Target, PurS, a phosphoribosylformylglycinamidine synthase subunit from Halobacteria: MAAYTASVTVRLKPGVLDPEAETTKRALERLDFELEGLRSADRFEIDMEAMSADAAADRADAMATRLLANPTIHDYTVEVDPAETKPTQAEPTSADPASVDPTDADPASEVPEEETPR

Starting antibody Fv, heavy and light chains: VH: EVQLVESGGGLVQPGGSLRLSCAASGFTFSDHLMHWVRQAPGKGLEWVAYIDPYNGDTSYADSVKGRFTISADTSKNTAYLQMNSLRAEDTAVYYCARSRTATGSGIQYWGQGTLVTVSS VL: DIQMTQSPSSLSASVGDRVTITCRASQSFDFGVAWYQQKPGKAPKLLIYSDSRLQSGVPSRFSGSRSGTDFTLTISSLQPEDFATYYCQQSYGGLYTFGQGTKVEIK

In silico complex, binder last:
């Protein structure tokens, strides 16, 4: 067992509308910033123990598929790095590992209707 | 340990059909994407399709849309590829493979492949 | 959709050489590329994922990098077991696209 930090970055798929990002873009333009586009993402940093970096990545991927993302409207990435050798027992064992803000669990925008990419 | 075992390959005439099976073991089947990837003799790799067994989400390469259907039976830990309206250019070794859902994570586990030959 | 153009299509090299293989994506994207090794009669083997992360059990002489839309696999000191065909692969937008492959042959 070793300590890892998994970074899960969640963003909308291409073609999915993001009204909040558009609103943010327009606000920046009103402040006289010139930009061609704006996109946002949610990032989760998950501390865990695993037998290997690959095992940690598998677990983080499952967390994303089951809760952190909606695979229908989101793409996400998983990156795993060794953590500092801090004791993981400092985290309460009764705490949900996904105790970070779950705002991306809510549907945010339309999903493109194509079943097959092309 | 992860194991993927393909079956169902063989010789078929153009316009015919075959169903490939991939028996999976050593992991929680619904936690991963299941893929089919093919390789024609002497040619490169061509991705065919994936299924997410958890939610049934699928994706297909343009070359097989409307002719091939990927499916999964979570009670049997098995993925399938139904191939209809087969053409000579579908002749290939077909690999079953498993990946994470995360973009850019690659396809980590591969079966041994099963040969499909489409010929008169 | 994103196309991956791989170069060169083949190369000859000697044991100990530094080998560089490039894939160019048809457009920019923020997600990583994977690299595979395949020997005749065998299934592909994942070497690199997320542009530069080494798959477990892969020797450290393999490395990957990204510059813009160019993705590079490097073998720092070619070994006899490295003579194989190499593929890049992207998966943005739920489509998996392989490069056409690069055959690395003994000189």
């Amino acid at each position: 067992m070793a300590a890892y930090t998994a970074s899960v970055t969640v963003r909308l798929k291409p073609g999915v509308l993001d009204p909040e990002a558009e609103t943010t873009k327009r606000a920046l333009e009103r402040l006289d910033f010139e930009l061609e586009g704006l996109r946002s993402a949610d990032r989760f940093e998950i501390d865990m123990e695993a037998m290997s970096a690959d095992a940690a990545a598998d677990r983080a991927d499952a967390m994303a598929t089951r809760l952190l993302a909606n695979p229908t409207i989101h793409d996400y990435t998983v990156e795993v790095d060794p953590a500092e050798t801090k004791p993981t027992q400092a985290e309460p064992t009764s705490a949900d590992p996904a105790s970070v803000d779950p705002t991306d669990a809510d549907p945010a925008s339309e999903v493109p209707e194509e079943e097959t990419p092309r | 340990e992860v194991q993927l075992v393909e079956s169902g390959g063989g010789l078929v005439q153009p316009g015919g059909s075959l169903r490939l099976s991939c028996a999976a073991s050593g992991f929680t089947f619904s936690d991963h994407l299941m893929h089919w990837v093919r390789q024609a003799p002497g040619k490169g790799l061509e991705w065919v399709a994936y299924i997410d067994p958890y939610n049934g989400d699928t994706s297909y390469a343009d070359s097989v849309k409307g002719r091939f259907t990927i499916s999964a039976d979570t009670s049997k830990n098995t993925a399938y590829l139904q191939m209809n309206s087969l053409r000579a250019e579908d002749t290939a070794v077909y690999y079953c493979a498993r990946s994470r859902t995360a973009t850019g994570s690659g396809i980590q586990y591969w079966g041994q492949g099963t040969l499909v030959t489409v010929s008169s | 959709d994103i196309q991956m153009t791989q170069s060169p299509s083949s190369l000859s090299a000697s044991v100990g050489d530094r080998v560089t293989i490039t894939c160019r994506a048809s457009q920019s994207f923020d997600f990583g590329v994977a690299w595979y090794q395949q020997k005749p009669g065998k299934a592909p083997k994942l070497l690199i994922y997320s542009d530069s992360r080494l798959q477990s059990g892969v020797p450290s002489r393999f490395s990957g990098s990204r510059s813009g839309t160019d993705f590079t696999l490097t073998i720092s000191s070619l070994q006899p077991e490295d003579f194989a065909t190499y593929y890049c692969q992207q998966s943005y937008g739920g489509l998996y696209t392989f490069g056409q492959g690069t055959k690395v042959e003994i000189k």

The target site includes a helical stretch from Asp54 to Arg66, strand residues Arg11 and Asp75 to Asp81, and nearby loops. Numbering is sequential along each chain. Every structure here is predicted, and every binding outcome is computed from those structures rather than measured.

## Mutant 1

Q: What happens when the starting design takes heavy Thr103 to Arg and light Leu95 to Ile?

A: Predicted affinity falls. Neither design settles convincingly on the target, so contacts cannot explain these CDR3 swaps.

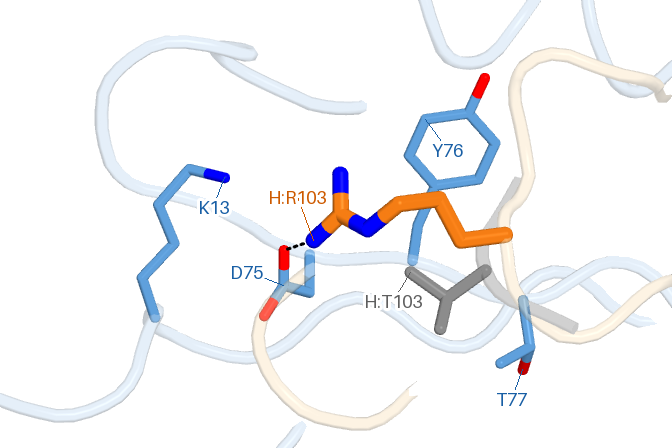
Heavy Thr103 to Arg near target Lys13, Asp75 and Tyr76, with the old side chain gray, the new one orange and target residues blue. Here and below, any dashes link polar atoms that lie close in one sampled model; only those that persist from model to model count as bonds in the text.

## Mutant 2

Q: What about heavy Tyr54 to Trp, light Ser50 to Thr and light Ser56 to Ile?

A: The mutant scores below the start. All three swaps enlarge CDR2 side chains, but its placement is too uncertain to show why it suffers.

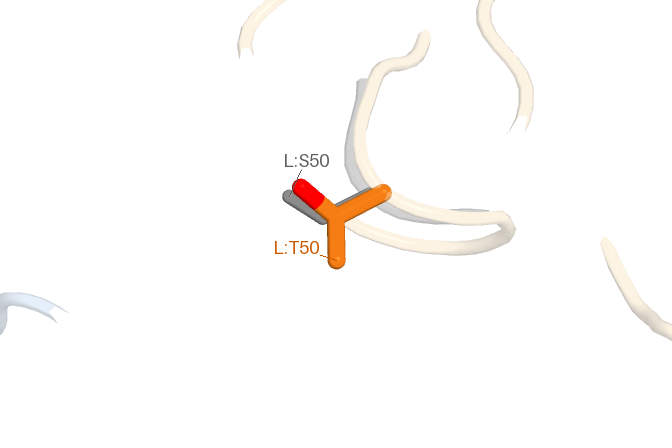
Light Ser50 to Thr, with the old binder overlaid on the new pose and no target residue nearby.

## Mutant 3

Q: How do heavy Tyr54 to Leu, heavy Arg100 to Gly and light Tyr92 to Ile fare?

A: They are expected to hurt. Two aromatic rings and a positive charge go, again without a reliable model of the interface. The start remains the current lead.

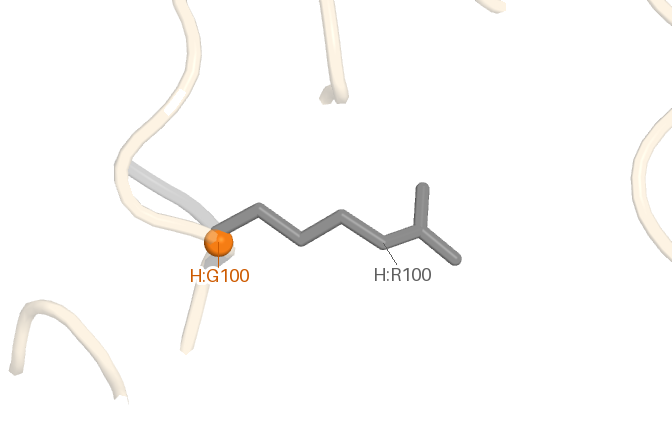
Heavy Arg100 to Gly, with the old binder overlaid on the new pose and no target residue in range.

## Mutant 4

Q: What follows from heavy His32 to Phe, heavy Thr103 to Arg and light Gln55 to Arg?

A: Predicted affinity rises, and this becomes the current lead. A credible interface appears, with heavy Phe32 in CDR-H1 resting against target Asp58. Heavy Arg103 forms a salt bridge with target Asp75 and a backbone-to-backbone hydrogen bond with Tyr76, though it approaches the like-charged Lys13. Light Arg55 pairs with target Asp54.

Positive charges plausibly suit this acidic surface, but Arg103 also appeared in mutant 1, and no swap earns the credit alone.

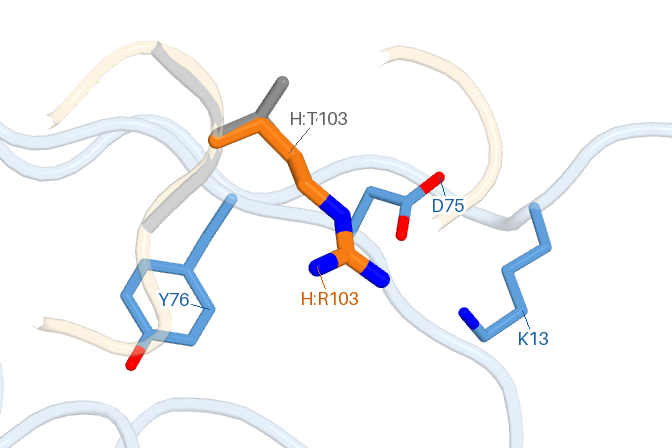
Heavy Thr103 to Arg beside target Lys13, Asp75 and Tyr76, with the old binder overlaid on the new pose.

## Mutant 5

Q: What do light Ser28 to Arg and light Arg55 to Ser do?

A: Predicted affinity holds about level, so the current lead stays. Light position 28 makes no lasting contact either way. Light Ser55 gives up the salt bridge to target Asp54, and heavy Tyr54 leaves target Thr65, suggesting both contacts are dispensable.

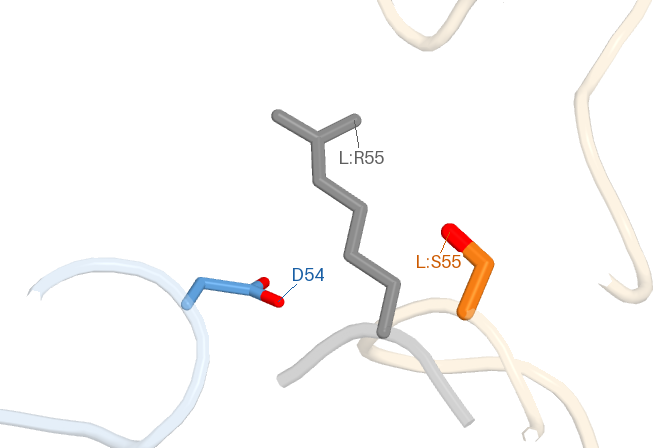
Light Arg55 to Ser beside target Asp54.

## Mutant 6

Q: How about heavy Ala102 to Val, light Phe29 to Tyr and light Asp30 to Asn?

A: This is expected to be a far weaker binder. In the current lead, heavy Ala102 in CDR-H3 lies against target Tyr76, Thr77 and Val78, its backbone hydrogen-bonding to Asp61. Neither light residue has a stable contact. The mutant has no dependable placement, perhaps because branched valine crowds the strand.

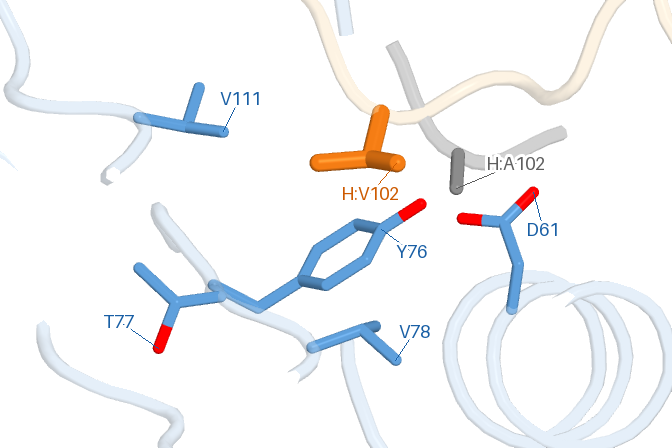
Heavy Ala102 to Val among target Asp61, Tyr76, Thr77 and Val78.

## Mutant 7

Q: Where do heavy Asp31 to Tyr and light Ser56 to Arg leave the design?

A: It scores far below the current lead, and its binding mode becomes uncertain. Heavy Asp31 had touched target Ala62 and formed a salt bridge with Arg66, which neutral tyrosine cannot do. Light Ser56 had hydrogen-bonded to target Asp54 through backbone and side chain, a fit arginine may be too long to keep.

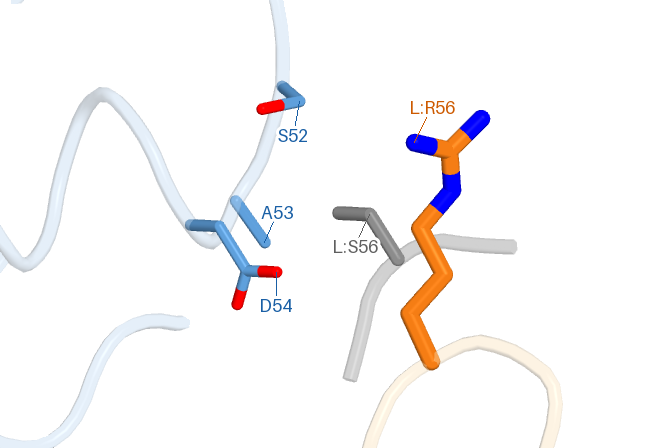
Light Ser56 to Arg near target Ser52, Ala53 and Asp54.

## Mutant 8

Q: What comes of heavy Tyr54 to Ser and heavy Arg103 to Pro?

A: Predicted affinity barely moves, and neither swap is kept. Heavy Ser54 loses contact with target Thr65. Heavy Pro103 only grazes target Tyr76, giving up the backbone bond and the Asp75 salt bridge but escaping Lys13.

Neighbors may compensate: heavy Arg100 now leans on target Asp58, and heavy Thr101 on Thr65. Heavy Ala102 trades its contact with target Thr77 for a backbone hydrogen bond to Tyr76.

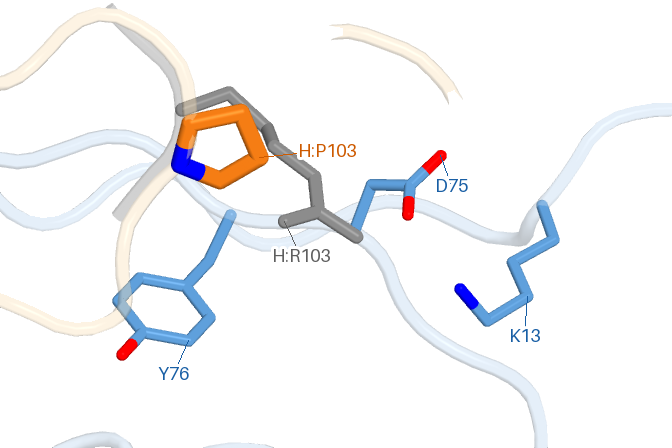
Heavy Arg103 to Pro near target Lys13, Asp75 and Tyr76.

## Mutant 9

Q: What is the effect of heavy Asp31 to Leu and light Gly32 to Pro?

A: The pair is expected to hurt, and no clear interface survives. Leucine cannot replace the salt bridge to target Arg66. Light Gly32 had no consistent contact, though proline could distort CDR-L1.

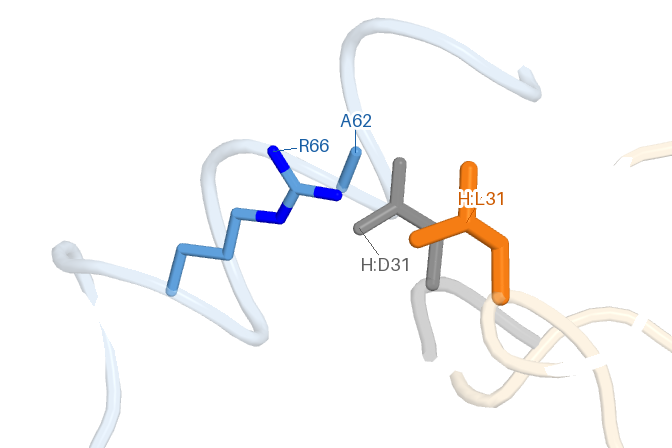
Heavy Asp31 to Leu beside target Ala62 and Arg66.

## Mutant 10

Q: How does the current lead respond to heavy Phe32 to Leu and light Ser56 to Lys?

A: Predicted affinity falls sharply, and the placement turns unreliable. The ring against target Asp58 is gone, as is the hydroxyl bonded to Asp54. Either loss could be responsible, but as in mutant 7, a positive charge at light 56 does not rescue the design.

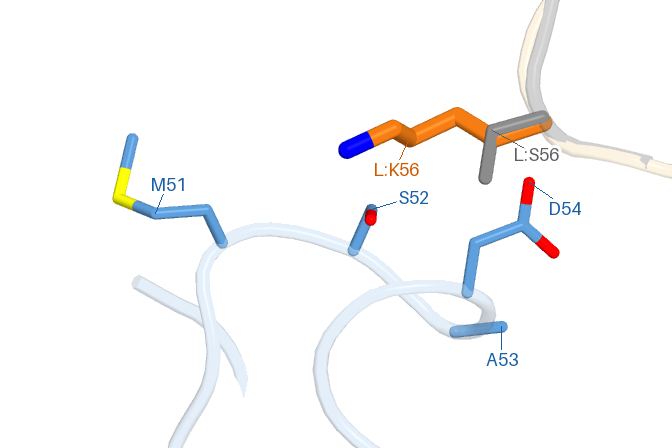
Light Ser56 to Lys near target Ser52 and Asp54, with the mutant overlaid on the earlier pose.

## Mutant 11

Q: What results from heavy Asp52 to His and heavy Gln108 to Asn?

A: They are expected to help, and both enter the current lead. Neither old residue held a contact. Heavy His52 in CDR-H2 now brushes target Thr65, heavy Asn108 brushes target Asp58, and light Arg55 loses its salt bridge. Such faint contacts leave the gain largely unexplained.

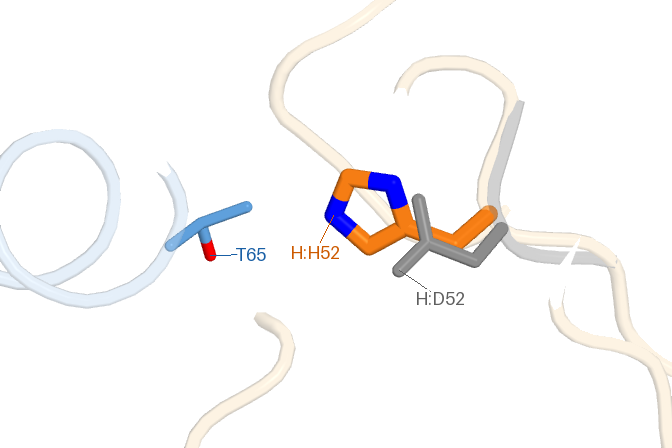
Heavy Asp52 to His beside target Thr65.

## Mutant 12

Q: What changes with heavy Tyr54 to Gly and light Tyr92 to Glu?

A: The mutant scores about even with the current lead, which stands. Heavy position 54 stops touching target Thr65 and Arg66, and light position 92 leaves target Pro14. Light Arg55 regains its bridge to target Asp54, possibly offsetting these losses. Neither ring seems essential.

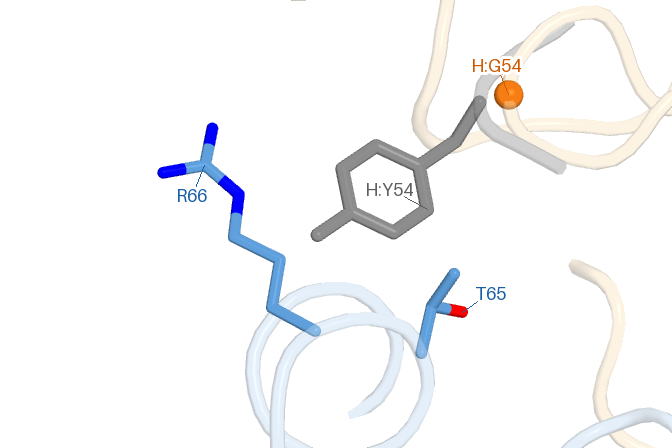
Heavy Tyr54 to Gly near target Thr65 and Arg66.

## Mutant 13

Q: What about heavy Arg100 to Ile, heavy Ala102 to Tyr and light Phe31 to Tyr?

A: A much weaker binder is predicted, with no trustworthy placement. Heavy Arg100 had formed a salt bridge with target Asp58, hydrogen-bonded to the Asp54 backbone and lain along Ala57 and Asp61. Isoleucine cannot supply those polar bonds. Tyrosine may overfill the space at heavy 102, and light Phe31, which sat against target Asp75 and Thr77, gains a hydroxyl. Their separate effects are unknown.

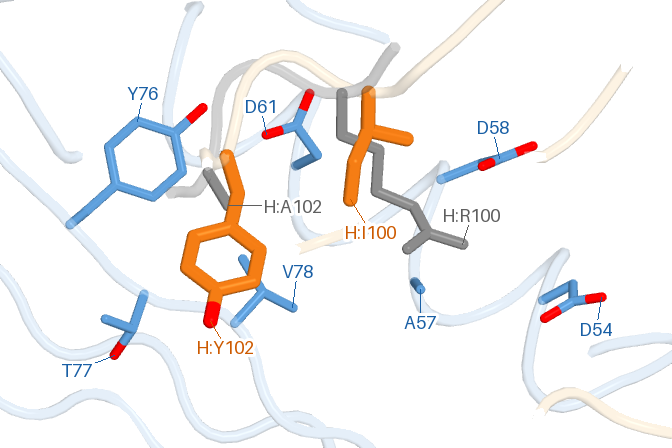
Heavy Arg100 to Ile and Ala102 to Tyr among target Asp54, Asp58, Asp61 and Tyr76 to Val78.

## Mutant 14

Q: How do heavy Arg98 to Tyr and light Ser56 to Gly compare with the current lead?

A: They score below it. Heavy Tyr98 loses the salt bridge to target Asp58. Light Gly56 keeps the backbone hydrogen bond to target Asp54 but lacks the side-chain one. Weaker engagement of these aspartates probably explains the drop.

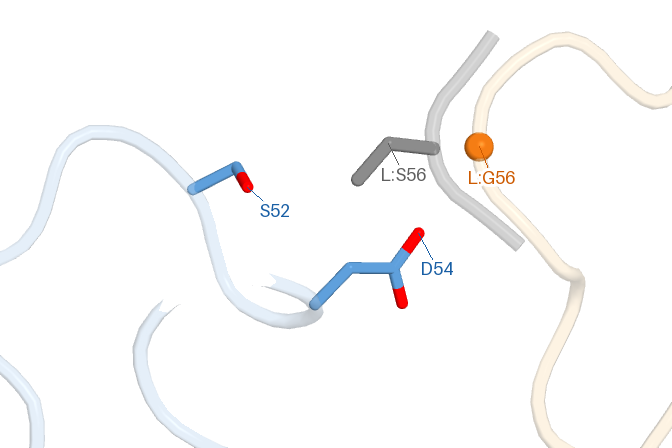
Light Ser56 to Gly near target Ser52 and Asp54.

## Mutant 15

Q: What happens with heavy His52 to Leu and heavy Thr101 to Val?

A: A stronger binder is expected, and both swaps are kept. Heavy Leu52 nestles against target Thr65 and Pro71, where histidine barely reached Thr65. Heavy Val101 preserves threonine's backbone bond to target Asp61 and its contact with Tyr76. Elsewhere, heavy Asp57 settles against target Thr72, and light Asp30 gains a salt bridge with target Arg11. Better nonpolar packing is a plausible cause, though the swaps are not tested separately.

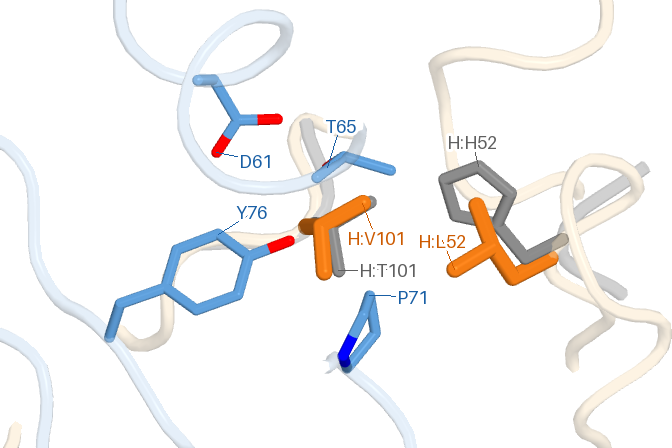
Heavy His52 to Leu and Thr101 to Val near target Asp61, Thr65, Pro71 and Tyr76.

## What the target wants

Mutant 15 is the best design: VH: EVQLVESGGGLVQPGGSLRLSCAASGFTFSDFLMHWVRQAPGKGLEWVAYILPYNGDTSYADSVKGRFTISADTSKNTAYLQMNSLRAEDTAVYYCARSRVARGSGINYWGQGTLVTVSS VL: DIQMTQSPSSLSASVGDRVTITCRASQSFDFGVAWYQQKPGKAPKLLIYSDSRLRSGVPSRFSGSRSGTDFTLTISSLQPEDFATYYCQQSYGGLYTFGQGTKVEIK

It carries heavy Phe32, Leu52, Val101, Arg103 and Asn108, plus light Arg55. Its predicted affinity is far above the start's, with moderate confidence in the interface.

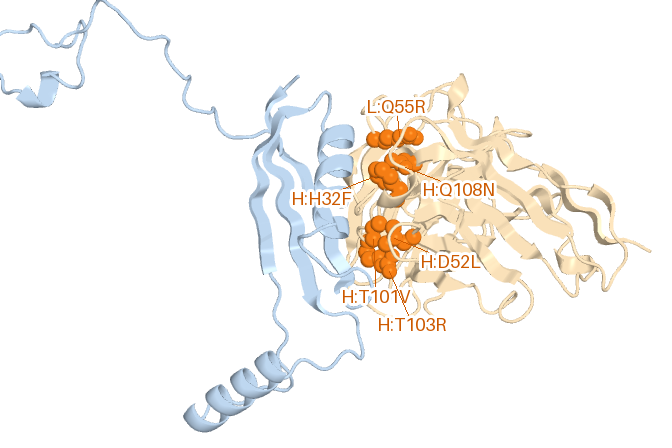
The final complex, with the target pale blue, the binder pale orange and side chains that differ from the start as orange spheres.

The predictions favor matching the target helix's charges: arginines at heavy 98 and 100 for Asp58, and aspartate at heavy 31 for Arg66. They also favor a small hydrogen-bonding serine at light 56 for target Asp54. Packing comes from heavy Phe32 on target Asp58, heavy Leu52 on Thr65 and Pro71, and heavy Val101 and Ala102 against the strand, with their backbones bonded to Asp61.

Heavy 54, heavy 103, light 55 and light 92 appear more forgiving in this interface. The models argue against enlarging heavy 102, replacing light Ser56 or removing the charges at heavy 31, 98 and 100, although each of these lessons rests on swaps made in combination.